The target is thioredoxin 1-like, from jawed vertebrates.

Target sequence: MVCLIENEEDFEAKLKQAGGQLVVLDFFAEWCGPCKTIAPTFEEFAKKYTNVIFYKVDVDAAGEVAEKCNVTSMPTFVFFKNGQQVGIIIGGGQENVTKLEKMIKTLE

Starting minibinder sequence: QKKVKLSPEFRARLARKRRRAAKKIFNKSERLVEQGMSSNDAKKVHEEGMRALNEEFKRIREAEKAKLRAENQ

Backbone model:
């Protein structure tokens, strides 16, 4: 199961703990239909790409993390490596599922 | 001074308030589409609303931290 980032302090700690591994964040909201549709696929990727670290962020519960990453649309997937943002995919849908997996393979 | 922590109760209240406001912004953008606005224009309205929400809640959190710092002197 993909773990939540709870707040800004947890976000910073989890990025530091990842070291050089790719981290992928799924920014979602409970009211967001497309977020719910893509969530099972994100869980499947977490099982498939065991060298990549996956988290999810509830933008309402952890609003400060959404603010820090400038997320204003859901779902948004943000990629970090070595504490630096290295990629972003805005929106859901099958086209973006394909982009998400391609980006994971490229950045891992 | 940077280490002031918001209480769990304050954070829970703020999260509930934010969730309600975010839902209203989303519902507004959906109604605009129902009234004939293009999907792209409705996305822009939604994104602008969420940007303003982020700024508002950032200000609320910083104001609470400043209040707590003043109480600790």
């Amino acid at each position: 199961m993909v773990c939540l980032i709870e707040n800004e302090e947890d976000f910073e700690a989890k990025l530091k703990q990842a070291g050089g591994q790719l981290v992928v964040l799924d920014f979602f909201a409970e009211w967001c239909g497309p977020c719910k549709t893509i969530a099972p696929t994100f869980e499947e990727f977490a099982k498939k790409y065991t060298n990549v670290i996956f988290y999810k962020v509830d933008v309402d519960a952890a609003g400060e993390v959404a603010e820090k990453c400038n997320v204003t649309s859901m779902p948004t997937f943000v990629f970090f490596k070595n504490g630096q943002q290295v990629g972003i995919i805005i929106g859901g849908g099958q086209e973006n599922v394909t982009k998400l997996e391609k980006m994971i393979k490229t950045l891992e | 001074q940077k280490k002031v922590k918001l209480s769990p109760e304050f954070r829970a209240r703020l999260a509930r308030k934010r969730r309600r406001a975010a839902k209203k912004i989303f519902n507004k953008s959906e109604r605009l589409v129902e009234q004939g606005m293009s999907s792209n224009d409705a996305k822009k309205v939604h994104e602008e609303g969420m940007r303003a929400l982020n700024e508002e809640f950032k200000r609320i959190r910083e104001a609470e931290k400043a209040k707590l710092r003043a109480e600790n002197q």

The structures and binding effects described here are all inferred by computation, not observed in experiments.

Does replacing the binder's glutamate 47 with glutamine favour binding or disfavour it? Neither, the prediction suggests. Glu47 rests against the target's Ser73, and Gln47 does the same. The side chains are similar in size and shape, so the negative charge probably contributes little here. The parent sequence, meaning the best design so far, stays as it is.

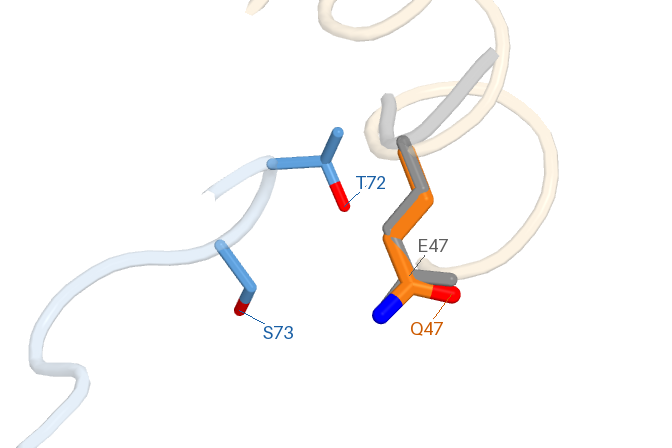
Glutamate 47 to glutamine, with the old side chain in gray, the new one in orange, and the target's Thr72 and Ser73 in blue. Dashes in these pictures mark polar contacts in a single prediction; the discussion ignores those that don't recur across predictions.

How does binding shift, if at all, with the arginine 11 to lysine mutant? It shifts sharply downward in the prediction. Arg11, on the binder's first helix, forms a salt bridge with the target's Glu64, whereas the mutant cannot be placed reliably on the target. Lysine keeps the charge, so arginine's longer reach or broader charged tip may matter, though there are no dependable new contacts to confirm this. Arg11 stays.

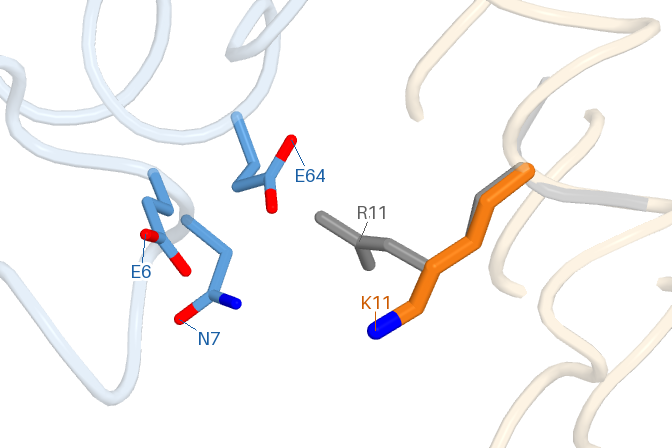
Arginine 11 to lysine, with the mutant laid onto the parent's pose near the target's Glu6, Asn7 and Glu64.

Is the methionine 50 to phenylalanine mutant a stronger binder than the parent sequence? No, it is predicted to be weaker. Met50, on the second helix, lies against the target's Thr72. Phe50 reaches the target's Trp31 and Met74 as well, but elsewhere the binder's Arg18 loses its salt bridge to the target's Asp60. A rigid ring may be fitting in at the expense of the surrounding interface, and we keep methionine.

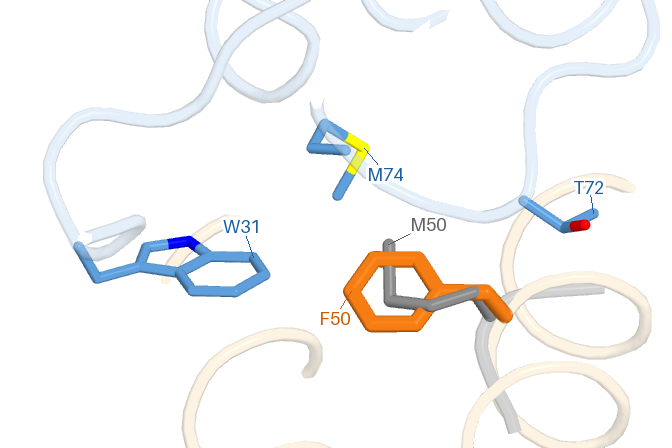
Methionine 50 to phenylalanine, with the target's Trp31, Thr72 and Met74.

Does changing lysine 23 to leucine improve binding to the target? No, it makes predicted binding worse. At this first-helix position, both side chains lean on the target's Trp31, so the contacts do not explain the loss. One possibility is that lysine's positive charge suits an aromatic ring in acidic surroundings. Lys23 is retained.

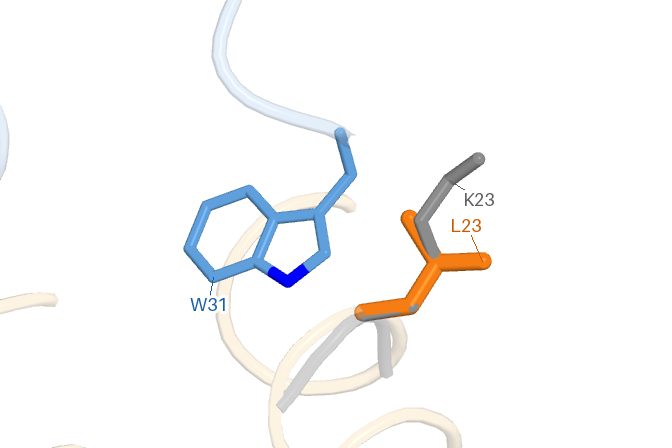
Lysine 23 to leucine, with the target's Trp31.

Does changing arginine 19 to histidine favour binding or disfavour it? It disfavours it, as modelled. From the first helix, Arg19 makes salt bridges with the target's Glu30, Asp58 and Asp60. His19 only touches Asp60 and hydrogen bonds to it, while the binder's Arg18 switches its salt bridge from the target's Asp60 to Glu67. Short and mostly uncharged, histidine seems a poor match for this acidic cluster, and the replacement is dropped.

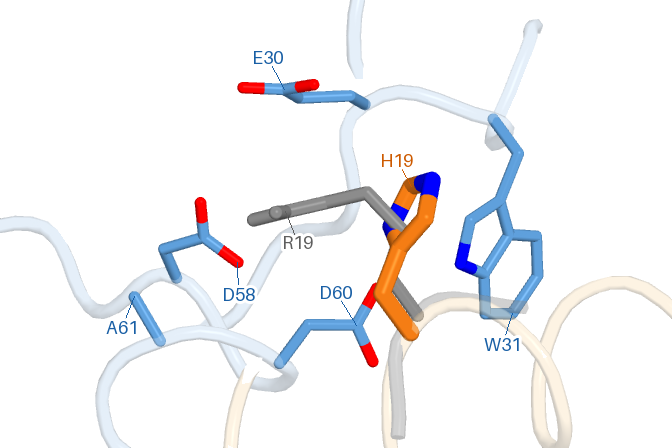
Arginine 19 to histidine, with the target's Glu30, Trp31, Asp58, Asp60 and Ala61.

Can you tell how binding shifts, if at all, when we change arginine 61 to histidine? It is predicted to fall a long way. Arg61, on the second helix, lies along the target's Glu64 and forms a salt bridge with its Glu67. With histidine, no trustworthy bound arrangement emerges. The short ring may fit poorly against these glutamates, but we cannot single out the lost charge as the cause. We keep Arg61.

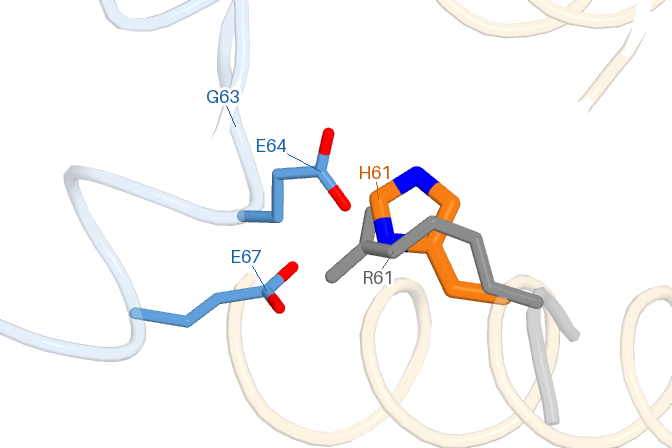
Arginine 61 to histidine, with the target's Gly63, Glu64 and Glu67.

Does the histidine 46 to phenylalanine mutant bind more strongly than the parent sequence? Yes, it is computed to be stronger. His46, on the second helix, touches the target's Trp31. Phe46 keeps that contact and extends to the target's Met74. A nonpolar ring plausibly covers the greasy surface of tryptophan and methionine better than polar histidine does. This mutant becomes the parent sequence.

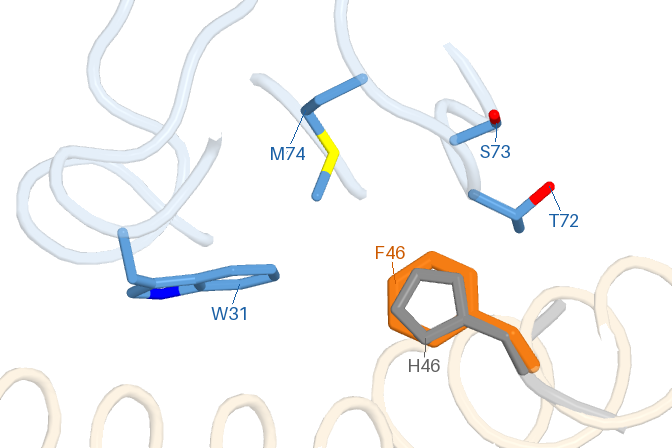
Histidine 46 to phenylalanine, with the target's Trp31, Thr72, Ser73 and Met74.

Does changing alanine 22 to serine improve binding? Yes, according to the prediction. Ala22, on the first helix, only grazes the target's Trp31 and Asp60. Ser22 hydrogen bonds to both and settles against Trp31. A hydroxyl can accept a hydrogen bond from tryptophan's ring NH and donate one to a carboxylate, all with little added bulk, which likely accounts for the gain. Ser22 joins Phe46 in the parent sequence.

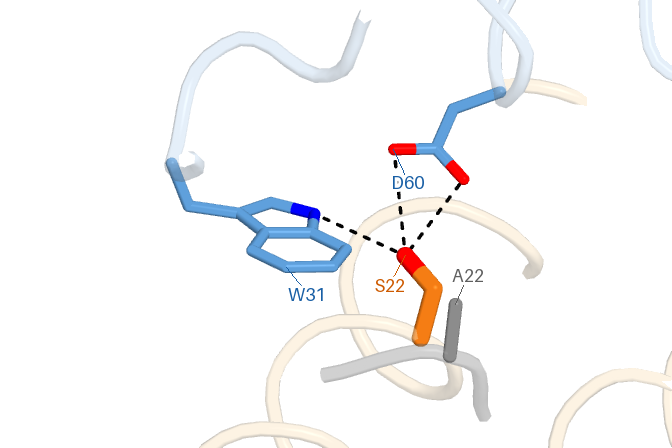
Alanine 22 to serine, with the target's Trp31 and Asp60.

Is binding favoured or disfavoured by changing arginine 61 to isoleucine? Neither, it seems from the calculation. Ile61 still rests on the target's Glu64 but gives up the salt bridge to Glu67, and the binder's Lys58 now contacts that glutamate and pairs with its charge. The neighbour may be compensating. Position 61 therefore need not always be charged, although histidine was tried in an earlier parent, so the two mutants are not strictly comparable. Arg61 remains.

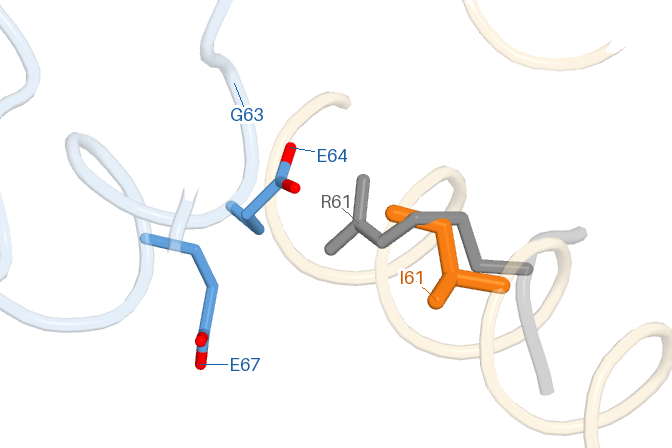
Arginine 61 to isoleucine, with the target's Gly63, Glu64 and Glu67.

Which way does binding move, if it moves, with phenylalanine 26 to leucine? Predicted binding hardly shifts. Phe26 sits on the first helix against the target's Trp31, and Leu26 preserves the contact. A sizeable hydrophobic side chain appears to be enough here, whether aromatic or not. With nothing gained, the parent sequence keeps Phe26.

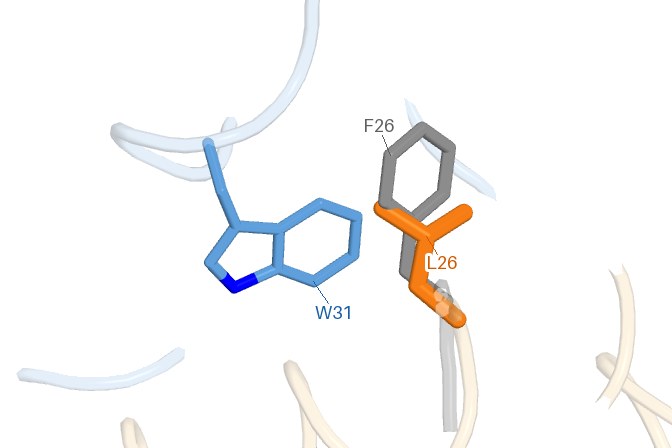
Phenylalanine 26 to leucine, with the target's Trp31.

Is the lysine 58 to arginine mutant a stronger binder than the parent sequence? No, the two are modelled as about equivalent. Lys58, on the second helix, just brushes the target's Glu67, and Arg58 does no more. With the binder's Arg61 already paired to that glutamate, exchanging one positive side chain for another may offer little. Lys58 stays.

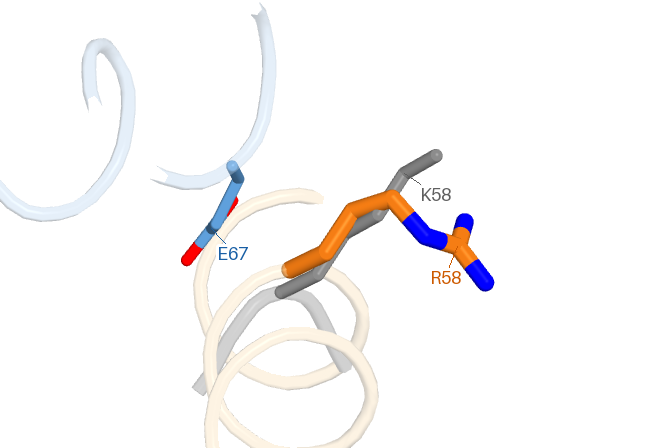
Lysine 58 to arginine, with the target's Glu67.

Does changing arginine 18 to methionine improve binding to the target? No, predicted binding becomes far worse. Arg18, on the first helix, hydrogen bonds to the backbone of the target's Val59, lies against Asp60 and Gly63, and forms a salt bridge with Asp60. Met18 retains only the packing against Asp60, and on the second helix the binder's Asn54 loses its hydrogen bond to the backbone of the target's Val71. Arginine's charged, hydrogen-bonding tip may thus help seat both helices, and we keep it.

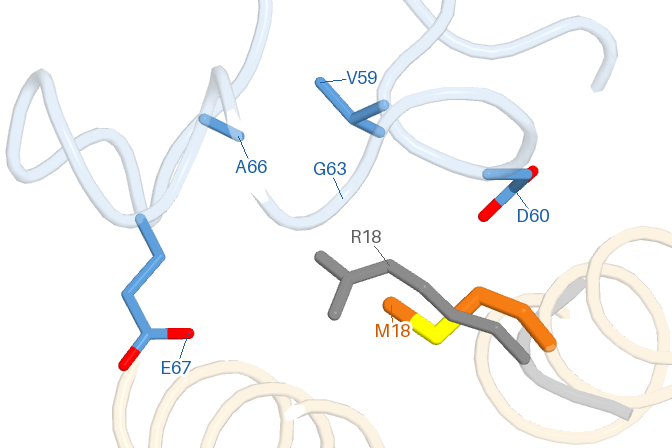
Arginine 18 to methionine, with the target's Val59, Asp60, Gly63, Ala66 and Glu67.

Does changing methionine 50 to asparagine help binding or hinder it? It is expected to hinder it. Like Met50, Asn50 touches the target's Thr72, and it adds a hydrogen bond to that residue's backbone. The bond may not repay the cost of taking an amide out of water and losing nonpolar surface. Since phenylalanine also fares worse, this position seems to prefer a side chain that is both hydrophobic and flexible. Met50 is retained.

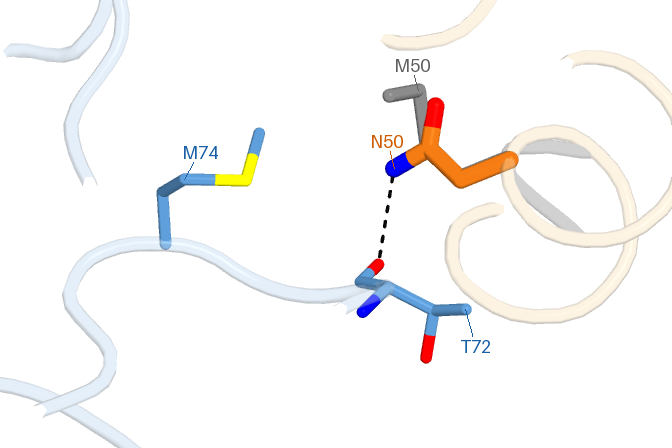
Methionine 50 to asparagine, with the target's Thr72 and Met74.

What shift in binding, if any, comes with phenylalanine 57 to tyrosine? Essentially none is predicted. On the second helix, either ring makes only glancing contact with the target's Glu67. The added hydroxyl apparently finds no steady partner on the target, and the replacement is not carried forward.

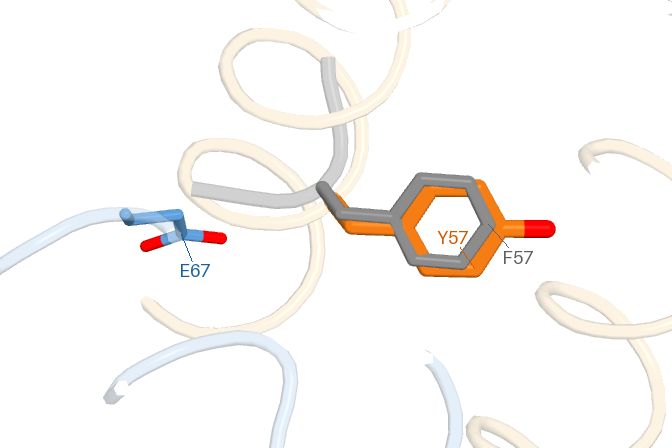
Phenylalanine 57 to tyrosine, with the target's Glu67.

Does the glutamate 62 to arginine mutant bind more tightly than the parent sequence? No, its computed binding is about the same. Neither side chain at this second-helix position keeps in touch with the target, although in the mutant the binder's Lys58 comes to rest on the target's Glu67. Positive charge without a direct partner seems to achieve little, even near an acidic surface. Glu62 stays.

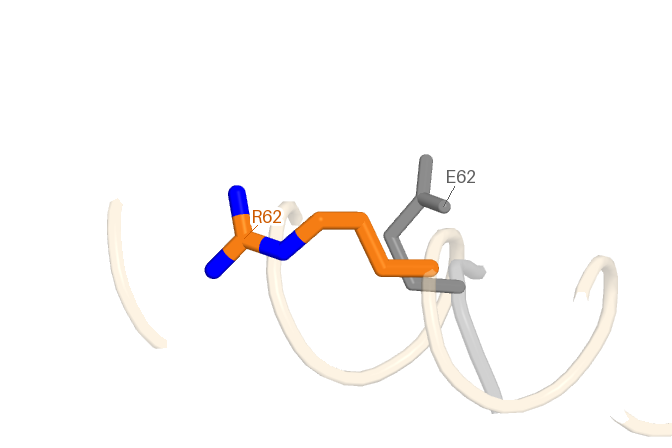
Glutamate 62 to arginine, with no target residue near enough to be drawn.

Does changing alanine 15 to glycine improve binding? No, it is roughly neutral in the prediction. Both residues, on the first helix, only skim the target's Asp60 and Ala61, so the methyl group probably adds little to the interface. The binder's Glu47 also loses contact with the target's Ser73, at no evident cost. We keep Ala15.

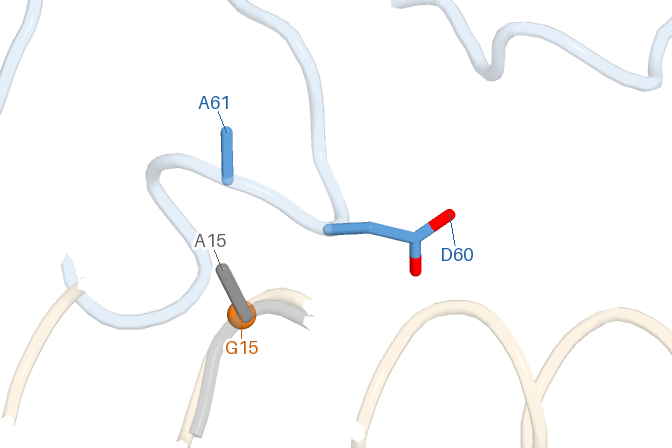
Alanine 15 to glycine, with the target's Asp60 and Ala61.

The best design overall carries histidine 46 to phenylalanine and alanine 22 to serine. It is predicted to bind far better than the starting design, and its interface is modelled with confidence.

Final sequence: QKKVKLSPEFRARLARKRRRASKKIFNKSERLVEQGMSSNDAKKVFEEGMRALNEEFKRIREAEKAKLRAENQ

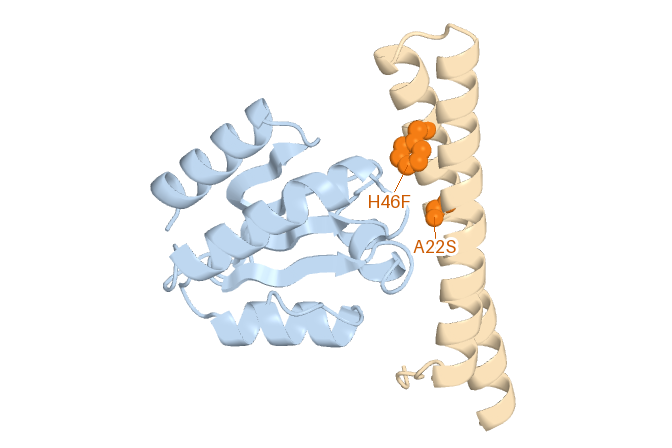
The whole final complex, with the target in pale blue, the binder in pale orange, and the replaced side chains, Ser22 and Phe46, as orange spheres.

What, then, does this target want from a binder? The predictions favour arginines at binder positions 18 and 19, the first engaging the target's Asp60 and Val59 backbone, the second its cluster of Glu30, Asp58 and Asp60. They also prefer arginine to lysine at position 11, for less certain reasons, since in the final design Arg11 rests on the target's Asn7 instead of pairing with Glu64.

Around the target's Trp31, they favour a small hydrogen-bonding serine at binder position 22, lysine at 23, a hydrophobic side chain at 26, and a nonpolar ring at 46 that also reaches the target's Met74. Further along the second helix, flexible Met50 suits the target's Thr72, while Asn54, never itself replaced, hydrogen bonds to the target's Val71 backbone. Position 61 accepts arginine or isoleucine, the latter perhaps with help from Lys58.

The predictions argue against removing the charged tips at binder positions 18 and 19, and against leucine at 23, phenylalanine or asparagine at 50, and histidine at 61. The replacements tried at the margins, at positions 15, 47, 57, 58 and 62, make little predicted difference.